# Tuning a nanobody against a Nocardia DUF1876 protein

The target is a DUF1876 domain-containing protein from Nocardia: MSSLTFWAEPAVLSTSDATITVGAGEVDGGRHDGAERVALVVHTRSASGDITHGSAHLTAAQVTDLIVALTDARDALETDISGIGGAR

The starting binder is a nanobody (VHH) of 123 residues: QLQLVESGGGLVQAGGSLRLSCTASGFTFSMGWFRQGPGKEREFVASIYVFSGSTYYADSVKGRFTISRDNAKNTLYLQMNSLKSEDTAVYYCAASKNDTSYPGVSEDDYKYWGKGTRVTVSS

The site is built mostly from the target's strands, which offer hydrophobic side chains such as Leu4, Phe6, Val12 and Ile51 alongside polar ones such as Thr21, Asp28, His43, Arg45, His53 and His57. A target loop from Trp7 to Pro10 also takes part. The nanobody meets this surface with its three binding loops: CDR1 around positions 27 and 29, CDR2 around 49 to 54, and CDR3 around 97 to 102. Numbering is sequential along each chain and follows no antibody scheme.

All structures and outcomes here are computed predictions, and none has been tested in the lab. Each round mutates the baseline, meaning the best design so far, and is compared with it.

1. Phe51Arg and Asp99Leu go in together. The binder's Phe51 rests on target Pro10 and Val12. Its Asp99 pairs with the backbone of target Leu4, sits against Phe6 and Val41, and hydrogen bonds to His53, Ser55 and His57. The verdict on the pair is reduced predicted binding. The variant has no reliable placement on the target. A charge on a hydrophobic patch and the loss of a polar anchor are both plausible causes.

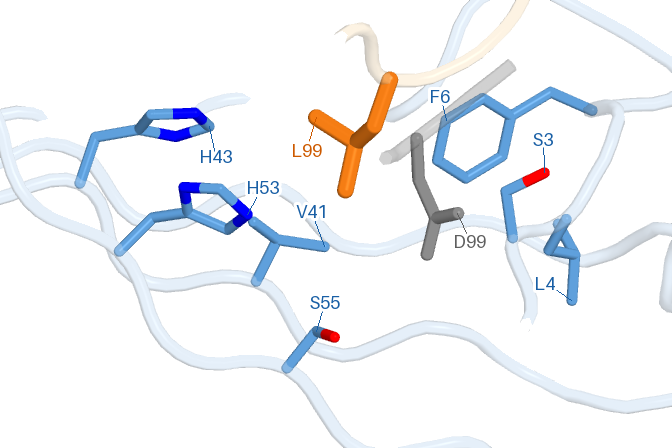
Asp99Leu, with the old side chain in gray, the new one in orange, and target residues including Leu4, Phe6 and Ser55 in blue. Only one of the repeated predictions is pictured each time, with dashes for its possible hydrogen bonds; the text counts only contacts that most of the models share.

2. Phe27Met replaces a ring lying against target Phe6, Ala8, Glu9 and Pro10, while Thr100Gln lengthens a residue touching target Ser3. Carrying both, the binder is expected to attach less firmly. Its position is too uncertain to show new contacts, but flexible methionine may cover the target loop less well than a flat ring does.

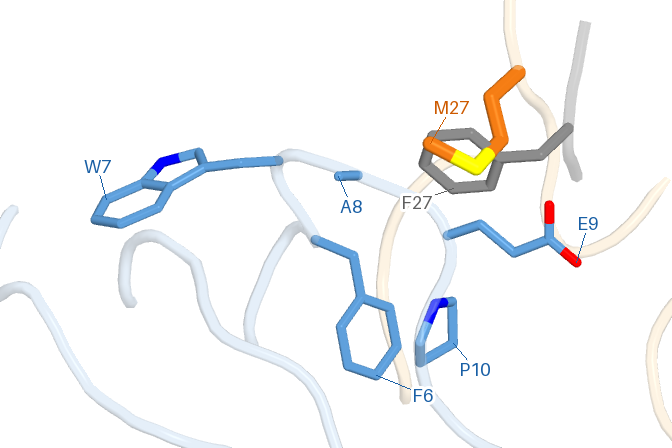
Phe27Met beside target Phe6 and the loop from Trp7 to Pro10.

3. Phe29Trp enlarges a ring that touches target Phe6 and Thr21, and Asp99Thr changes the residue bonded to target Ser55 and His57. Think of the pair as a predicted downgrade to binding. No dependable complex emerges. Tryptophan may be too bulky, or threonine's hydroxyl may be a poor substitute for a carboxylate.

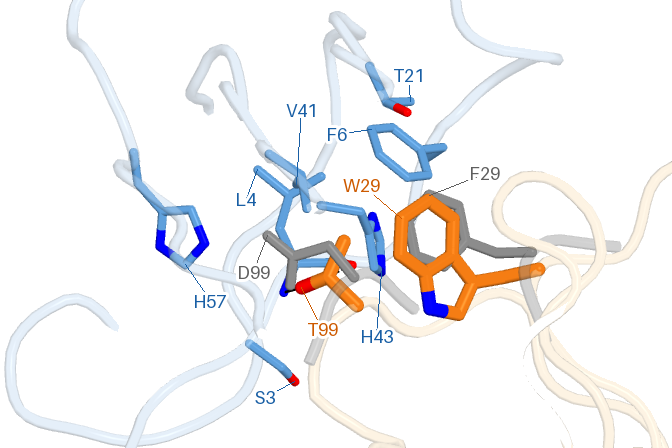
Asp99Thr and Phe29Trp with target Leu4, Phe6, Thr21 and His57.

4. Phe27Tyr adds a hydroxyl to the ring on the target's Ala8 to Pro10 stretch, and Asp99Thr again alters the residue beside target Leu4. The computed verdict is reduced binding. The binding geometry is unresolved. Sharing Asp99Thr with the previous round makes that mutation a suspect, though neither round isolates it.

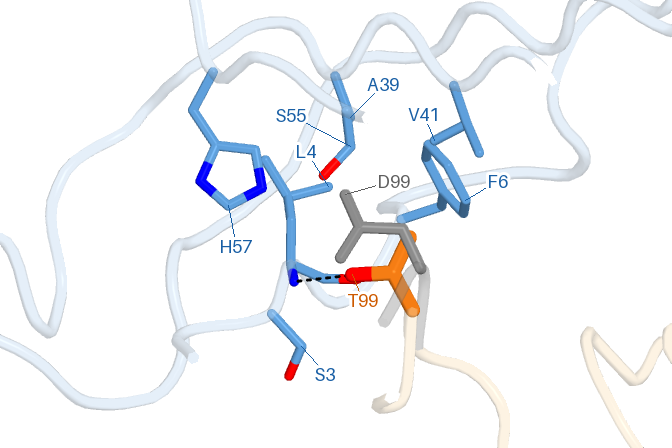
Asp99Thr among target Leu4, Phe6, Ser55 and His57.

5. Asp99Val is made alone, at a position that touches both the target's hydrophobic Leu4, Phe6 and Val41 and its polar Ser55 and His57. With valine here, the binder is predicted to hold on less firmly. It finds no convincing fit. Valine could suit the greasy neighbors, but its side chain cannot hydrogen bond, which suggests that aspartate's polar contacts matter.

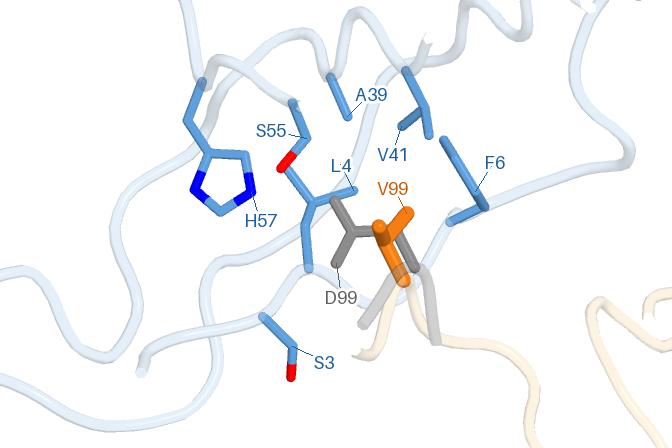
Asp99Val with target Leu4, Phe6, Val41, Ser55 and His57.

6. Lys97Arg swaps one positive side chain for another at a residue whose backbone hydrogen bonds to that of target Phe6. This is a large upgrade to predicted binding, and it becomes the baseline. The backbone bond persists. The binder's Asn98 now leans on target Ser3 and Thr5 but loses its bond to Asp28, while binder Tyr49 and Thr100 ease away from target His43 and Ser3, respectively. These small shifts do not explain so large a gain.

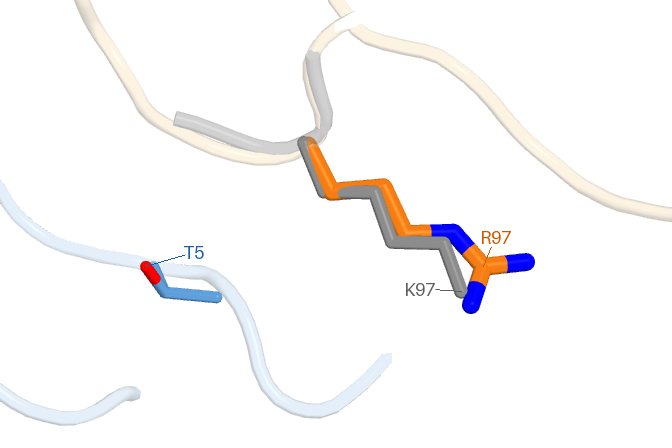
Lys97Arg next to target Thr5.

7. Phe51Ile removes the ring touching target Glu9, Pro10 and Val12, and Arg97His changes the residue paired with target Phe6. The verdict is sharply reduced binding in the prediction. No trustworthy arrangement results. Histidine is shorter than arginine and mostly neutral, so it may undo the previous gain, although isoleucine could also contribute.

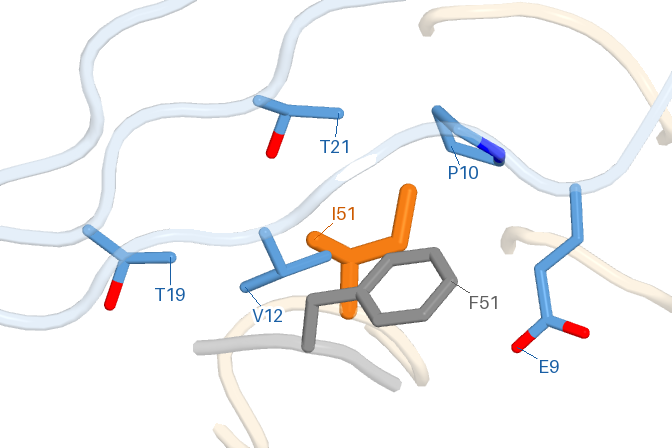
Phe51Ile near target Glu9, Pro10 and Val12.

8. Asp99Glu lengthens the acid bonded to target Ser55 and His57, while Ser101Asp puts another acid where serine touches target His53. Carrying these mutations, the binder is expected to attach far less firmly. Its new contacts cannot be read with confidence. Glutamate may overshoot aspartate's partners, or the nearby negative charges may distort CDR3.

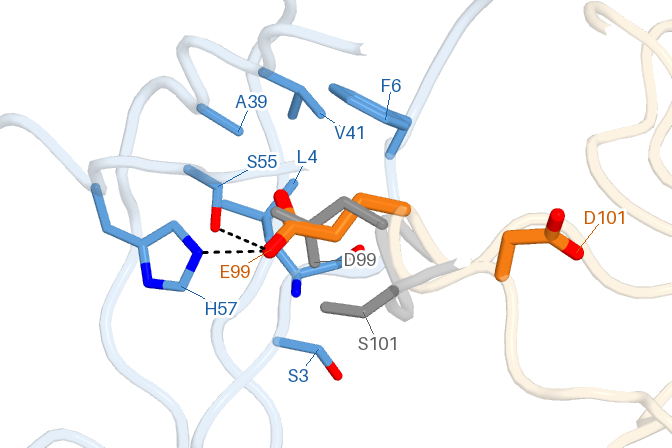
Asp99Glu and Ser101Asp with target Leu4, Phe6, Ser55 and His57.

9. Tyr49Asp replaces a ring that only grazes target His43 and His53. Asn98His replaces an amide that bonds to target Ser3 and lies against Thr5. Think of this combination as a large downgrade to modelled binding. The complex is poorly defined. Histidine may fit badly along the target strand, and the tyrosine may support the binder's own loops.

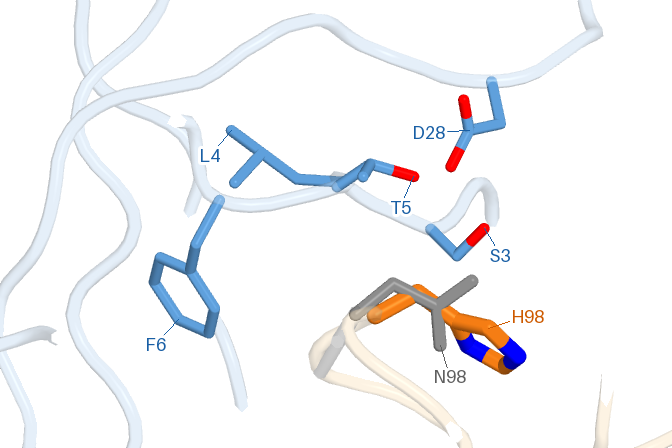
Asn98His beside target Ser3, Thr5 and Asp28.

10. Ser52Phe enlarges a residue that touches target Thr19 and hydrogen bonds to His43, and Ser101Asp again changes the contact with target His53. The predicted verdict is greatly reduced binding. The binder has no clear resting place. A phenyl ring gives up serine's hydroxyl and may crowd the site, but the added acid remains a suspect too.

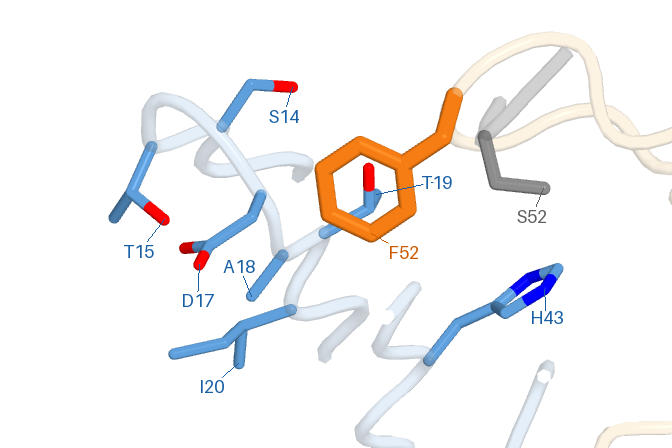
Ser52Phe, with the variant laid onto the earlier design's pose, near target Asp17, Thr19 and His43.

11. Arg97Met, on its own, keeps a long side chain but removes the charge from the residue paired with target Phe6. The resulting binder is predicted to grip far less firmly. No reliable binding mode appears. Methionine can make the same backbone bond, so the side chain seems to matter. Since lysine also trails arginine, the likely asset is the guanidinium group, beyond charge alone.

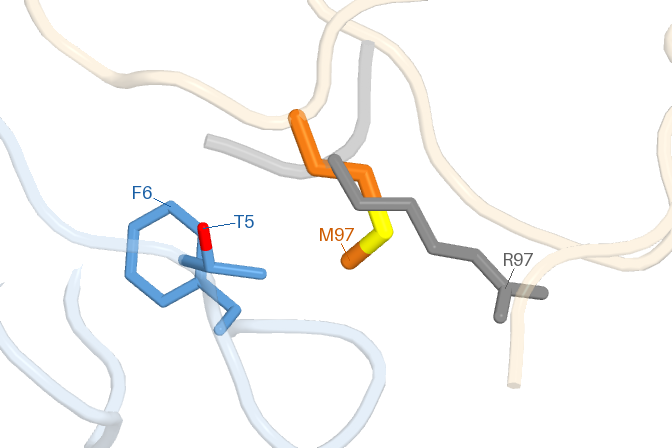
Arg97Met alongside target Thr5 and Phe6.

12. Tyr102Ala trims away a ring that rests on target Ile51. Think of it as a roughly neutral mutation for predicted binding, so the baseline keeps tyrosine. Alanine makes no lasting target contact. The binder's Asn98 trades its packing for hydrogen bonds to target Thr5 and the Leu4 backbone, binder Tyr49 meets target His43, and binder Phe29 leaves target His53. Either the ring contributes little or these adjustments make up for it.

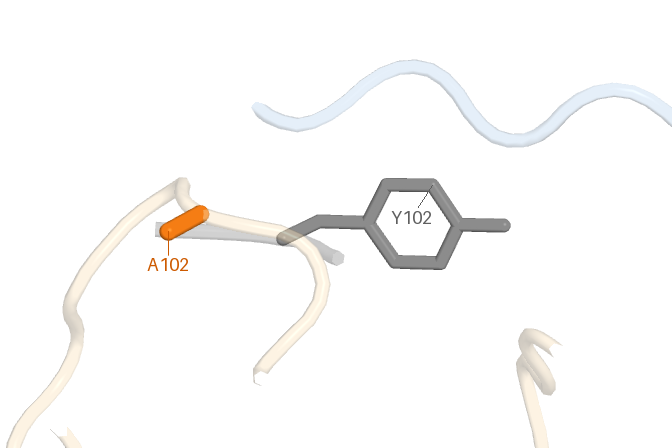
Tyr102Ala, with the old binder laid onto the new pose and no target residue close enough to draw.

13. Ser52Arg puts a long, positive side chain where serine meets target Thr19 and His43. The verdict on this mutation is much weaker predicted binding. The nanobody cannot be placed with any certainty. Arginine may be repelled by target Arg45, but a simple lack of room would account for both this result and the phenylalanine variant.

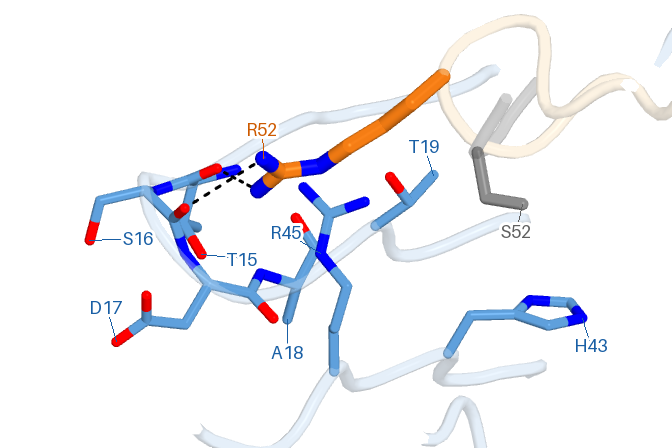
Ser52Arg near target Thr19, His43 and Arg45.

14. Phe27Leu shrinks the side chain against target Phe6 and the adjoining loop, while Asp99Tyr puts a ring in place of the acid bonded to target Ser55 and His57. Carrying the pair, the binder is expected to attach much less firmly. No credible docking results. Tyrosine is probably hard to fit into aspartate's space, though leucine's share of the loss is unknown.

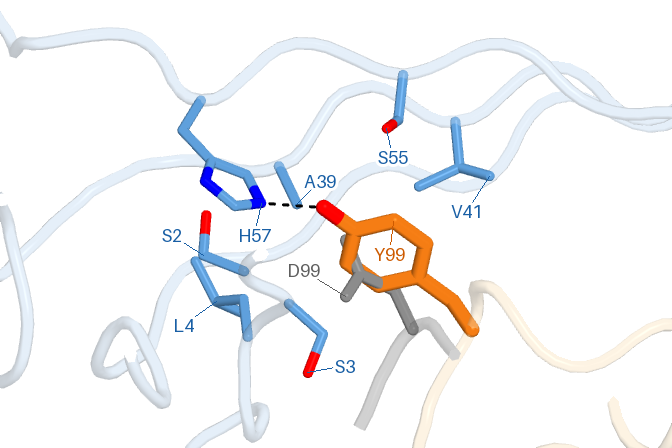
Asp99Tyr among target Leu4, Ala39, Val41, Ser55 and His57.

15. Phe29Tyr adds a hydroxyl to the ring touching target Phe6, Thr21 and His53. Phe51Pro puts a compact, rigid residue where phenylalanine meets target Glu9, Pro10 and Val12. Count the pair as an upgrade to predicted binding, and both mutations join the baseline. Tyr29 lies against target Phe6, Pro10 and Thr21 and hydrogen bonds to Thr21, while Pro51 touches target Val12 and Thr21. The binder's Asn98 also swaps its packing for bonds to target Asp28 and the Leu4 backbone. Proline may leave room for the tyrosine hydroxyl, but neither mutation can be credited alone.

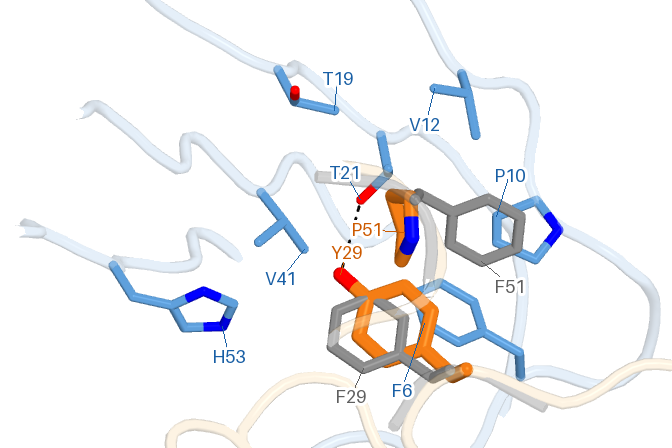
Phe29Tyr and Phe51Pro with target Phe6, Pro10, Val12 and Thr21.

16. Asn98Asp and Asp99Asn move a negative charge one place along CDR3. In the baseline, Asn98 bonds to target Ser3, Asp28 and the Leu4 backbone, and Asp99's partners include target Ser55 and His57. The computed verdict is greatly reduced binding. Asp98 now sits close to the like charge of target Asp28. Asn99 keeps the backbone bonds and the bond to target His57 but loses Ser55, and binder Tyr29 parts from target Thr21. Repulsion and lost hydrogen bonds may both contribute.

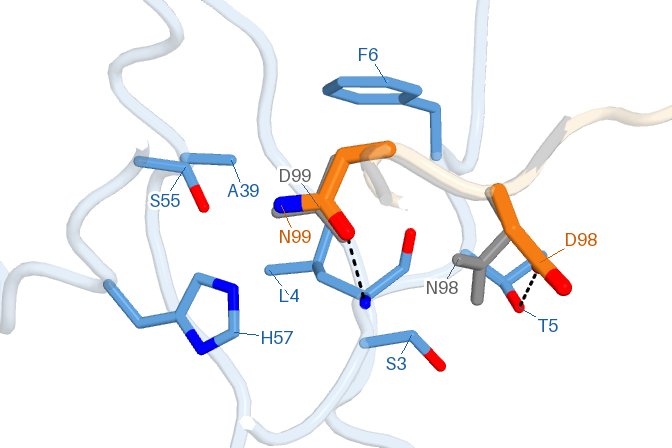
Asn98Asp and Asp99Asn with target Ser3, Leu4, Ser55 and His57.

17. Ser54Asp adds a charge where serine hydrogen bonds to target His43 and Arg45, and Val105Ser changes a residue with no consistent target contact. Carrying both, the binder is predicted to attach more firmly, and this becomes the baseline. Asp54 keeps the bond to target His43 and forms a salt bridge with Arg45, while Ser105 still makes no regular contact. The salt bridge is the likelier explanation, although the two mutations are not tested separately.

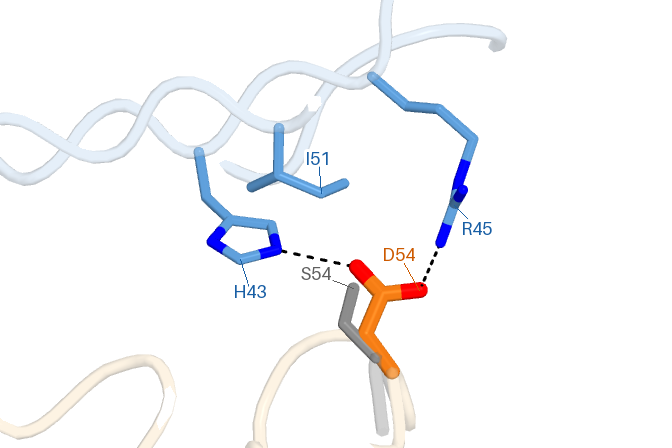
Ser54Asp beside target His43, Arg45 and Ile51.

The best design overall carries Phe29Tyr, Phe51Pro, Ser54Asp, Lys97Arg and Val105Ser. Its interface is modelled with confidence, and its predicted binding is far better than that of the starting nanobody.

Its sequence is: QLQLVESGGGLVQAGGSLRLSCTASGFTYSMGWFRQGPGKEREFVASIYVPSGDTYYADSVKGRFTISRDNAKNTLYLQMNSLKSEDTAVYYCAASRNDTSYPGSSEDDYKYWGKGTRVTVSS

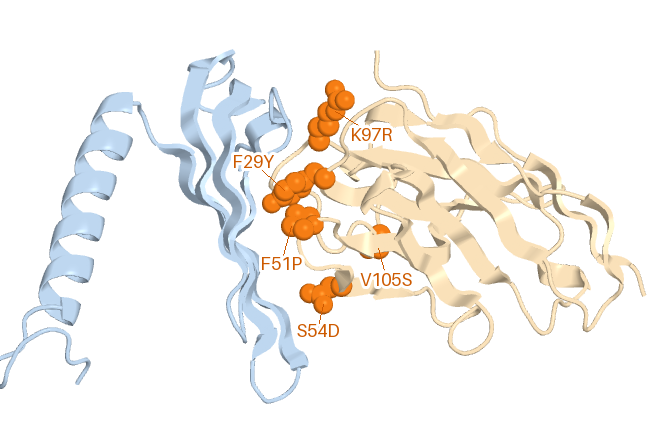
The whole final complex, with the target in pale blue, the binder in pale orange, and side chains that differ from the start as orange spheres.

So what does this target want from a binder? The predictions favor a CDR3 that pairs backbone to backbone with target Leu4 and Phe6. Arginine is preferred at binder position 97, for reasons the contacts leave unclear. A neutral amide at 98 can bond to target Ser3 and Asp28, and a short acid at 99 reaches target Ser55 and His57. Every variant that replaces Asp99 fares worse, though only valine is tested alone.

Around that core, the predictions favor aromatic rings in CDR1, with Phe27 against the target loop and Tyr29 bonded to target Thr21, the latter in combination with a compact Pro51. In CDR2 they also favor a small residue at 52 and, with Val105Ser alongside, an acid at 54 facing target Arg45. The binder's ring at 102 appears dispensable in the one background tested. They weigh against bulk at 52, a hydrophobic side chain at 99 and giving up arginine at 97. On the less direct evidence of paired mutations, they also discourage an acid at 101, or at 98 where it faces the target's Asp28.